# Editing a nanobody against MPN domain-containing protein

The target is MPN domain-containing protein: MKKISDIPESDRPREKLQQKGAEALSDPELMAVLLGKGTVRHDVLYIAERVVKTLDVAGSKPDLKELLAIDGVGPAKATLIAAALEFVRRRIRPEGLRIASPSDVLPIIRHYADRKQEHFLCISLNGANEVIASRVVSVGLVNRTQVHPREVFADPITDRATAIIVAHNHPSGSLKPSKEDMEVTRQLKSAGGILGICLLDHIIFNGKGYYSFSDDGKI

The starting nanobody, numbered sequentially: QVQLQESGGGLVQPGGSLRLSCAASGFTFSSRAMNWVRQAPGEGREWVSSISSQNGRTYYADSVKGRFTIARDNVKNTLYLLMDSLKSDDTAVYYCARAPPGYYWDPDEFDSWGQGTQVTVSS

Folding the sequences together gives this model.
Amino acid sequence: MKKISDIPESDRPREKLQQKGAEALSDPELMAVLLGKGTVRHDVLYIAERVVKTLDVAGSKPDLKELLAIDGVGPAKATLIAAALEFVRRRIRPEGLRIASPSDVLPIIRHYADRKQEHFLCISLNGANEVIASRVVSVGLVNRTQVHPREVFADPITDRATAIIVAHNHPSGSLKPSKEDMEVTRQLKSAGGILGICLLDHIIFNGKGYYSFSDDGKI
Amino acid sequence: QVQLQESGGGLVQPGGSLRLSCAASGFTFSSRAMNWVRQAPGEGREWVSSISSQNGRTYYADSVKGRFTIARDNVKNTLYLLMDSLKSDDTAVYYCARAPPGYYWDPDEFDSWGQGTQVTVSS
């Protein structure tokens, strides 16, 4: 892992934000800017990466206990992160977001586009097609074993969702569905039909664009 | 070989309308999302509008939303852009472009381009 001092000045998170805008930064880089500095044991970018990983798994905002469990996150950093998450929640409210088209999903999922592994996400929707929750279901190659209906639908059932949208990134850059992507989609659609939780779409995305099974007539 | 050929450009007064067409050949038109991109003098290329391959879902840049309509005819292999309420800022060369499978927001990802058709809006 590189220390910030080992990175050219123009690529350091704070300097990169000033020169290229916030949109140019990865999630760990943004978190590093928010955290400000590291600790004696850990550089700020290392701490930021661990915070981002924890947030990805949490599905909702983590409590202070979960934040404090992160090596390099003490009371000051945990309080900062919790305050930042609540501030953003109040000003940008993803719950209740109405989904009418595939592009409406992108604000919820786009920050996974730069991840090196595939992240499979499930977005629960209510009867008005408003977002209830967005969660990472699996990290790693998309296949029927890792993305089984019991794993995908567990939380949507608890949410009392009437529909879901699933999504995953392709780190390789191609947006063309694989054979496994097609089979997972078929399987989830079938299971959704039994459960009364409609699979509205499967979205494959990267930093350059997205593919929608619904737009391509494959769902 | 892929061919895209635009037509329908011209000179029009502000508030006027034009319909652009793009005839496509050399690929399965109905299987690919299609795009309109424009380039004003001295400026970079600006994505204008996209239409999905099958279900007809459309996307528009904020600068043209409500005034432009993209459509496709998969029987005739033709892409259209209906431009209403034209403004002087709409003056540009308009290109028809094909993307790889999927939708892409950066025109640099498009794999085939037409020659372009000039639209000029002047008072």

All structures and binding outcomes here are computed predictions, not laboratory measurements.

## D106Y

The binder's Asp106, in CDR3, makes no lasting contact with the target. How does D106Y affect the bound state?

Result: The modelled bound state is greatly destabilised, and the starting design remains the current lead. The mutant cannot be placed reliably, so contacts do not explain the loss.

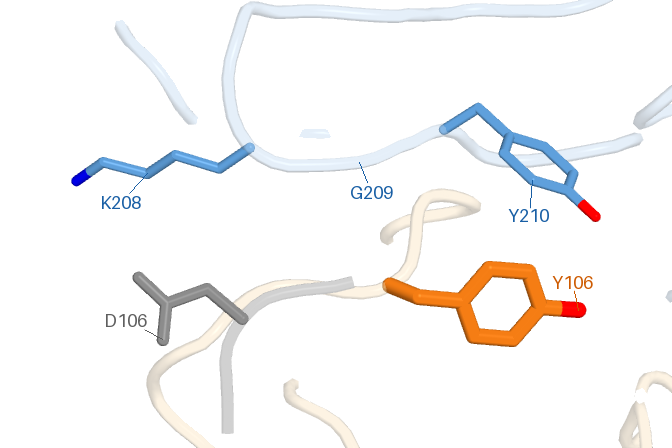
D106Y overlaid on the earlier pose near target Lys208, Gly209 and Tyr210, with the old side chain gray, the new one orange and target residues blue. In every panel, a dashed line is a polar contact in that particular model; the description keeps to bonds found in a majority of the models.

## Y59L

Tyr59 in CDR2 hydrogen-bonds to target Tyr210 and Asp215. Does the Y59L mutant outperform the current lead?

Result: No, they are predicted to perform about alike, and Tyr59 stays. Leucine loses the hydrogen bonds but rests against target Tyr210, a nonpolar contact that may compensate.

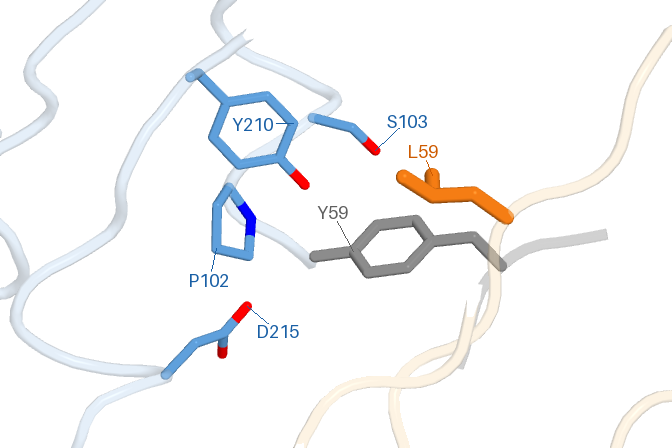
Y59L beside target Pro102, Ser103, Tyr210 and Asp215.

## N55K

Asn55 in CDR2 hydrogen-bonds to the backbone of target Ser214, and both bonds to and leans on Asp215. If we introduce N55K, should we expect the binder to improve?

Result: Yes, improvement is expected, and this mutant becomes the current lead. Lys55 hydrogen-bonds to target Ser214 and lies against Asp215. Its positive charge probably suits this acidic stretch of helix, although no salt bridge appears.

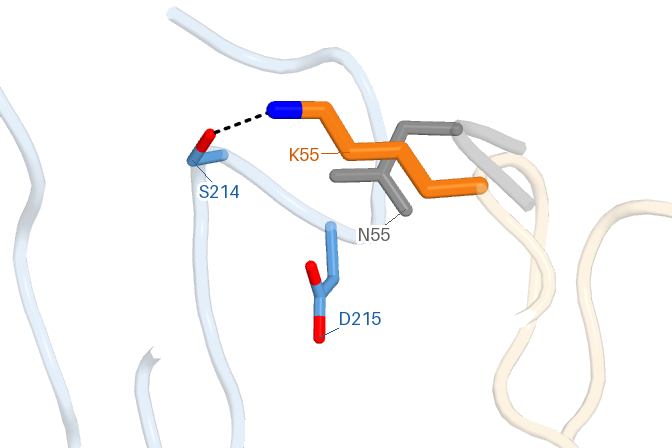
N55K beside target Ser214 and Asp215.

## Y104I

Tyr104 in CDR3 nestles against target Leu175 and Lys208, both in loops. Does Y104I hurt binding?

Result: Yes, it badly hurts predicted binding and is dropped. No dependable binding arrangement emerges. A shorter, branched side chain may be unable to cover the surface that the flat ring spans.

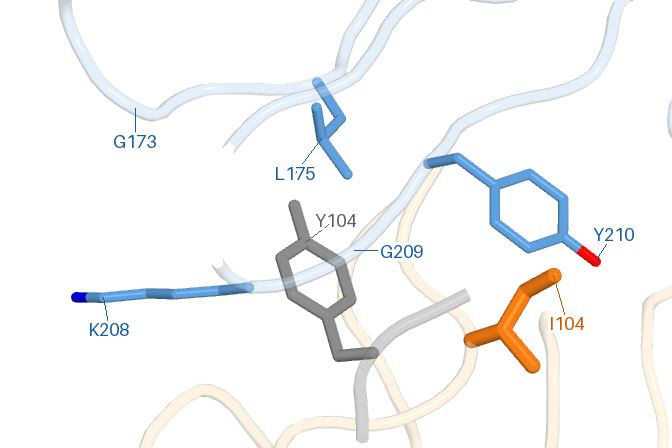
Y104I overlaid on the earlier pose near target Leu175 and Lys208.

## Y104W

Y104W puts a larger aromatic group where the binder's Tyr104 meets target Leu175 and Lys208. If built, would this mutant beat the current lead?

Result: Probably not; it is predicted to fall short, so Tyr104 stays. Tryptophan keeps both contacts and reaches target Asn206, but the binder's Trp105 loses a hydrogen bond to the Lys208 backbone. The larger ring may fit less comfortably despite touching more.

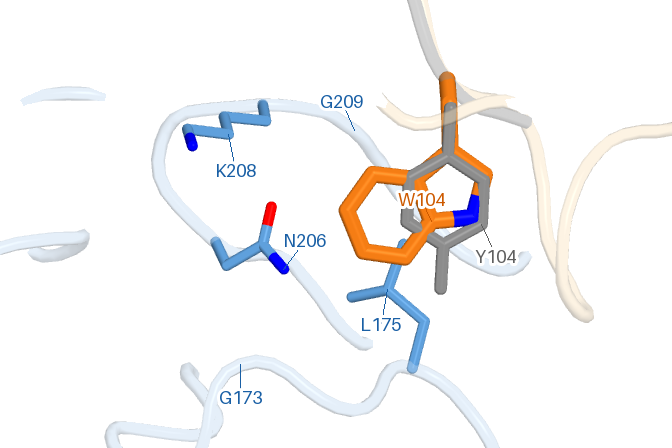
Y104W beside target Leu175, Asn206 and Lys208.

## G102Y

Gly102 in CDR3 only grazes target Tyr210 and Tyr211. What does G102Y do to the bound state?

Result: The computed bound state is strongly destabilised, and glycine stays. The mutant's position on the target is uncertain. There may be no room for a ring beside this strand, or the loop may need glycine's backbone flexibility.

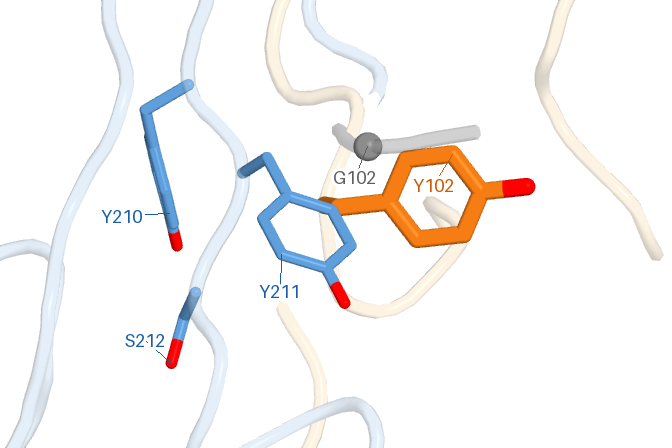
G102Y beside target Tyr210, Tyr211 and Ser212.

## K55Y

The binder's Lys55 hydrogen-bonds to target Ser214 and touches Asp215. Does the K55Y mutant bind better than the current lead?

Result: No, it is predicted to underperform by a wide margin and is set aside. It finds no convincing placement. Tyrosine removes the positive charge and adds a rigid ring, either of which could suit the acidic helix poorly.

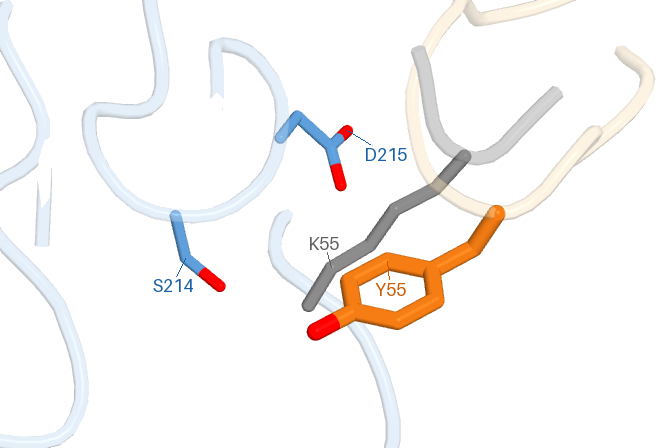
K55Y beside target Ser214 and Asp215.

## R57Y

Arg57 in CDR2 lies against target Ser101 and Pro102 and forms a salt bridge with Asp215. Should we expect R57Y to improve the binder?

Result: Yes, predicted binding improves, making this mutant the current lead. Tyr57 touches the same residues without the salt bridge. The binder's Ser52 and Ser53 gain hydrogen bonds to target Asp215, while its Gln54 stops packing there. The ring plausibly fits the proline well and leaves the aspartate free for the serines.

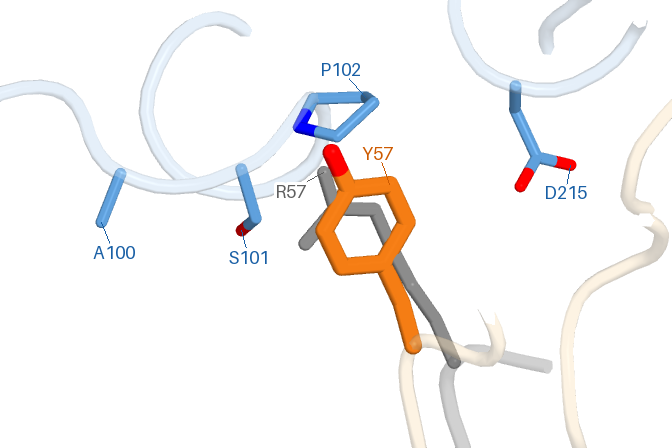
R57Y beside target Ser101, Pro102 and Asp215.

## F29I and Y59N

Phe29 in CDR1 has no consistent target contact, while Tyr59 in CDR2 now touches target Ser103 and hydrogen-bonds to Tyr210. Do F29I and Y59N together hurt binding?

Result: No, they are predicted to help, and both join the current lead. Ile29 also lacks a regular contact, and Asn59 merely brushes target Ser103. The binder's Gln54 regains packing against target Asp215 but loses some hydrogen bonding to Asp215 and Asp216. These contacts do not clearly explain the gain, and neither edit can be credited alone.

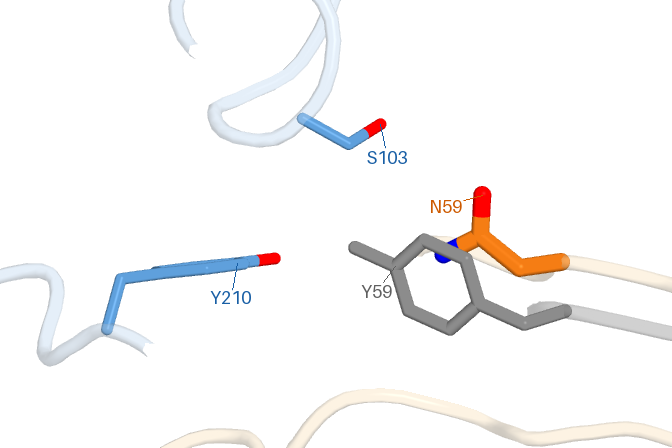
Y59N beside target Ser103 and Tyr210.

## K55E

The binder's Lys55 now rests on target Ser214 and Asp215, with its backbone hydrogen-bonded to the latter. Would a K55E mutant beat the current lead?

Result: Probably not; its computed binding falls short, and lysine stays. Glu55 holds no stable contact, and the binder shifts. Its Ser52 and Ser53 lose hydrogen bonds to target Asp215, while CDR3 gains contacts with target Leu175, Tyr211 and Ser212. Repulsion between glutamate and the helix's aspartates is a likely cause.

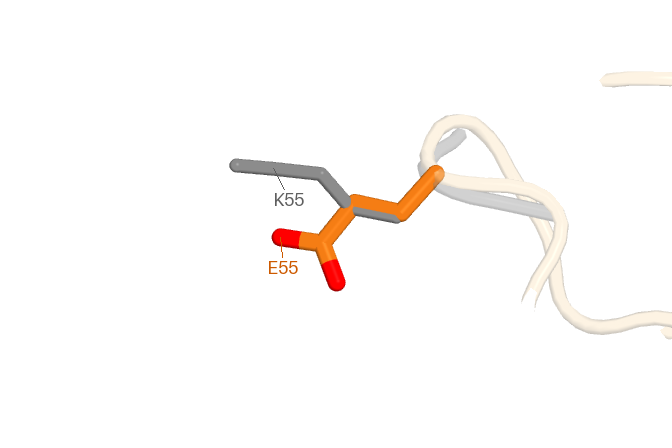
K55E, with the earlier binder overlaid on the new pose.

## Y57V and Y104A

The binder's Tyr57 covers target Ser101, Pro102 and Asp215, and its Tyr104 meets target Leu175 and Lys208. How would you characterise the joint impact of Y57V and Y104A?

Result: The predicted bound state is severely destabilised, and neither edit is kept. No trustworthy placement emerges. Removing both rings probably strips packing from CDR2 and CDR3, though each edit's share is unknown.

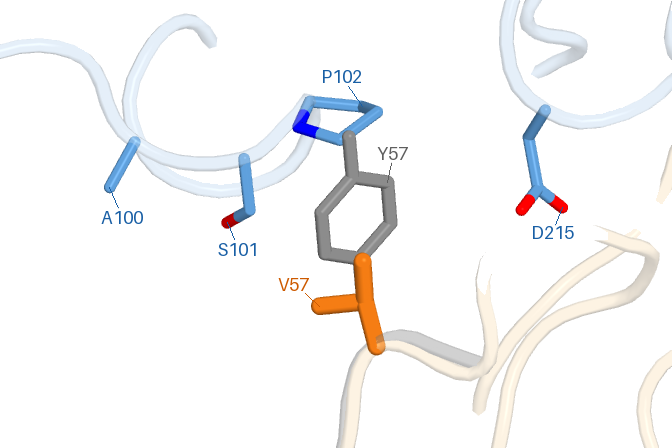
Y57V overlaid on the earlier pose near target Ser101, Pro102 and Asp215.

## S53I and Y103F

Ser53 in CDR2 hydrogen-bonds to target Asp215 through its side chain and backbone. Tyr103 in CDR3 lies against target Tyr210, and their backbones hydrogen-bond. Does the mutant with S53I and Y103F outperform the current lead?

Result: No, it is modelled as far weaker and is dropped. Ile53 touches target Asp215 but bonds only through its backbone, and Phe103 keeps its packing without the backbone bond. The binder's Asn59 gains a hydrogen bond to target Ser103, but its Trp105 loses bonds to target Gly207 and Lys208. Both edits remove a hydroxyl, and either could unsettle the polar network.

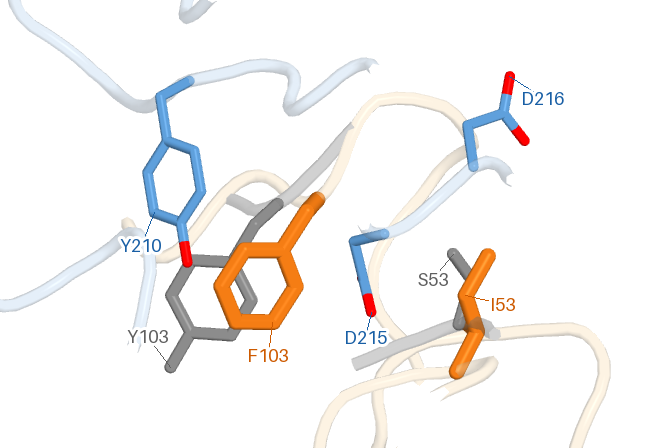
S53I and Y103F with target Tyr210, Asp215 and Asp216.

## Y57H and W105Q

The binder's Tyr57 rests on target Ser101, Pro102 and Asp215. Trp105 in CDR3 sits against target Leu106 and Gly207 through Gly209, hydrogen-bonding to the Gly207 and Lys208 backbone. If we introduce Y57H and W105Q, should we expect improvement?

Result: No, a steep decline is predicted, and the current lead stands. His57 still touches target Ser101 and Pro102 and hydrogen-bonds to Asp215, but Gln105 scarcely reaches target Lys208. The binder's Ser53 and Gln54 also lose bonds to Asp215. Losing the broad indole ring may matter most, but the pair does not isolate it.

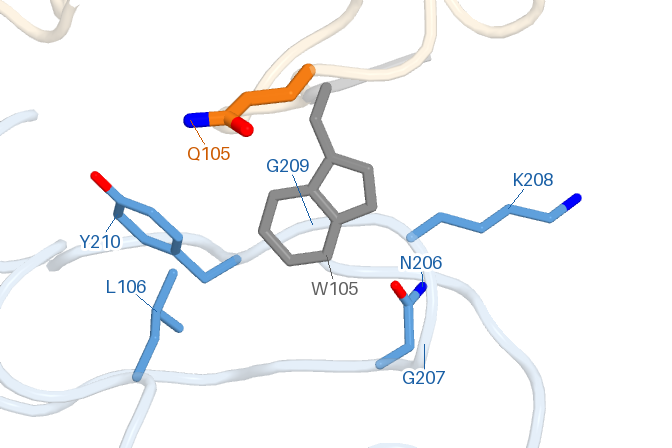
W105Q beside target Leu106, Gly207, Lys208 and Gly209.

## Y104T

Y104T places a small polar residue where the binder's Tyr104 touches target Leu175 and Lys208. Does it hurt binding?

Result: Yes, computed binding suffers greatly, and tyrosine stays. Thr104 hydrogen-bonds to the backbone of target Lys208, but the ring's packing is gone and the binder's Trp105 loses a bond to that backbone. The new polar contact apparently cannot replace an aromatic surface.

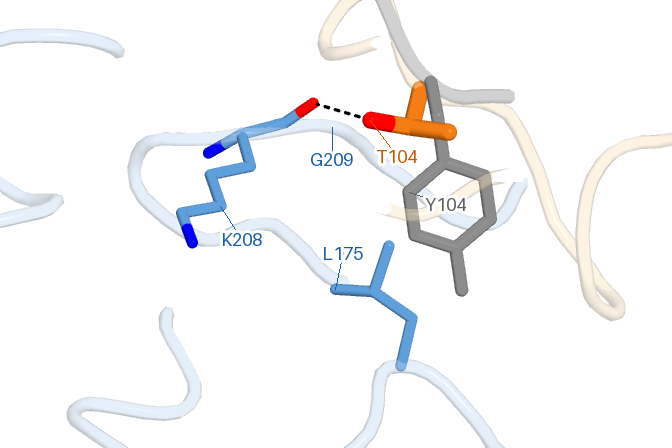
Y104T beside target Leu175, Lys208 and Gly209.

## Y104W in the current lead

The binder's Tyr104 still meets target Leu175 and Lys208, now with F29I, R57Y and Y59N present. Would Y104W, built on this background, beat the current lead?

Result: Probably not; it is again predicted to fall short and is not kept. Trp104 touches the same target residues, so contacts do not explain the drop. It costs less than isoleucine or threonine, suggesting that a ring matters and tyrosine's fits best.

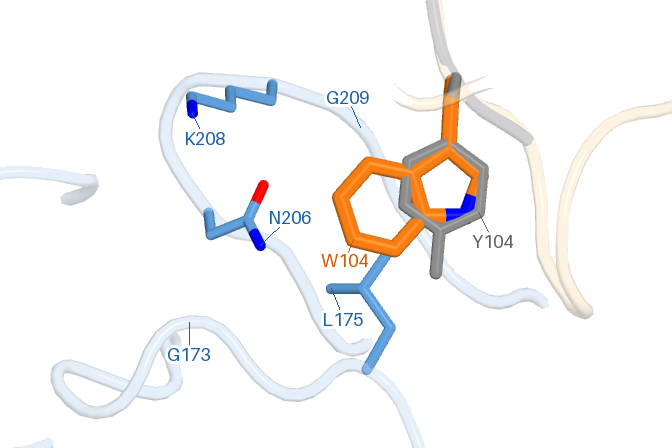
Y104W with target Leu175, Asn206 and Lys208.

## What the target wants

The best design carries F29I, N55K, R57Y and Y59N. It is predicted to bind far better than the start, with a confidently modelled interface.

Its sequence is: QVQLQESGGGLVQPGGSLRLSCAASGFTISSRAMNWVRQAPGEGREWVSSISSQKGYTNYADSVKGRFTIARDNVKNTLYLLMDSLKSDDTAVYYCARAPPGYYWDPDEFDSWGQGTQVTVSS

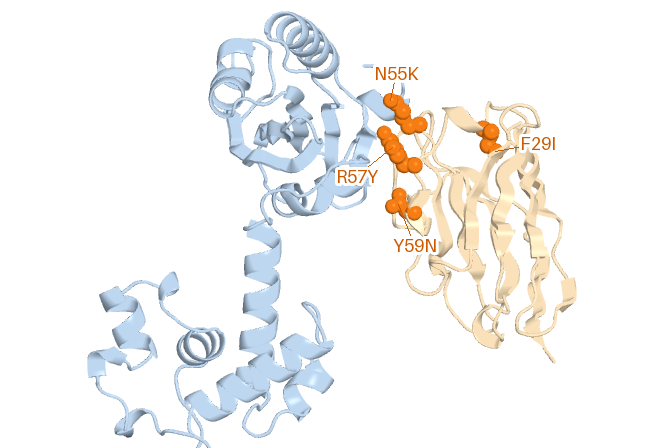
The final complex, with the target pale blue, the binder pale orange and side chains that differ from the start as orange spheres.

The predictions favor a CDR2 that surrounds target Asp215 with hydrogen bonds, supplied by the small hydroxyl side chains of Ser52 and Ser53 and by the loop's backbone, including Gln54. Beside that acidic helix, they prefer lysine at binder position 55 to asparagine, glutamate or tyrosine. At position 57, a tyrosine against target Ser101 and Pro102 beats a salt-bridging arginine. Position 59 is more tolerant, and Asn59 is favored only as tested, together with Ile29.

In CDR3, the predictions favor keeping the aromatic run: Tyr103 along target Tyr210, Tyr104 against target Leu175 and Lys208, and Trp105 against target Leu106 and the backbone around Gly207. The binder's Glu109 adds a salt bridge to Lys208. The evidence is firmest for Tyr104, since its two aromatic neighbours change only in paired edits.

The predictions argue against shrinking or enlarging the binder's Tyr104, putting an acid or tyrosine at position 55, and replacing its Gly102 or Asp106 with tyrosine, even though those two residues make little or no contact with the target.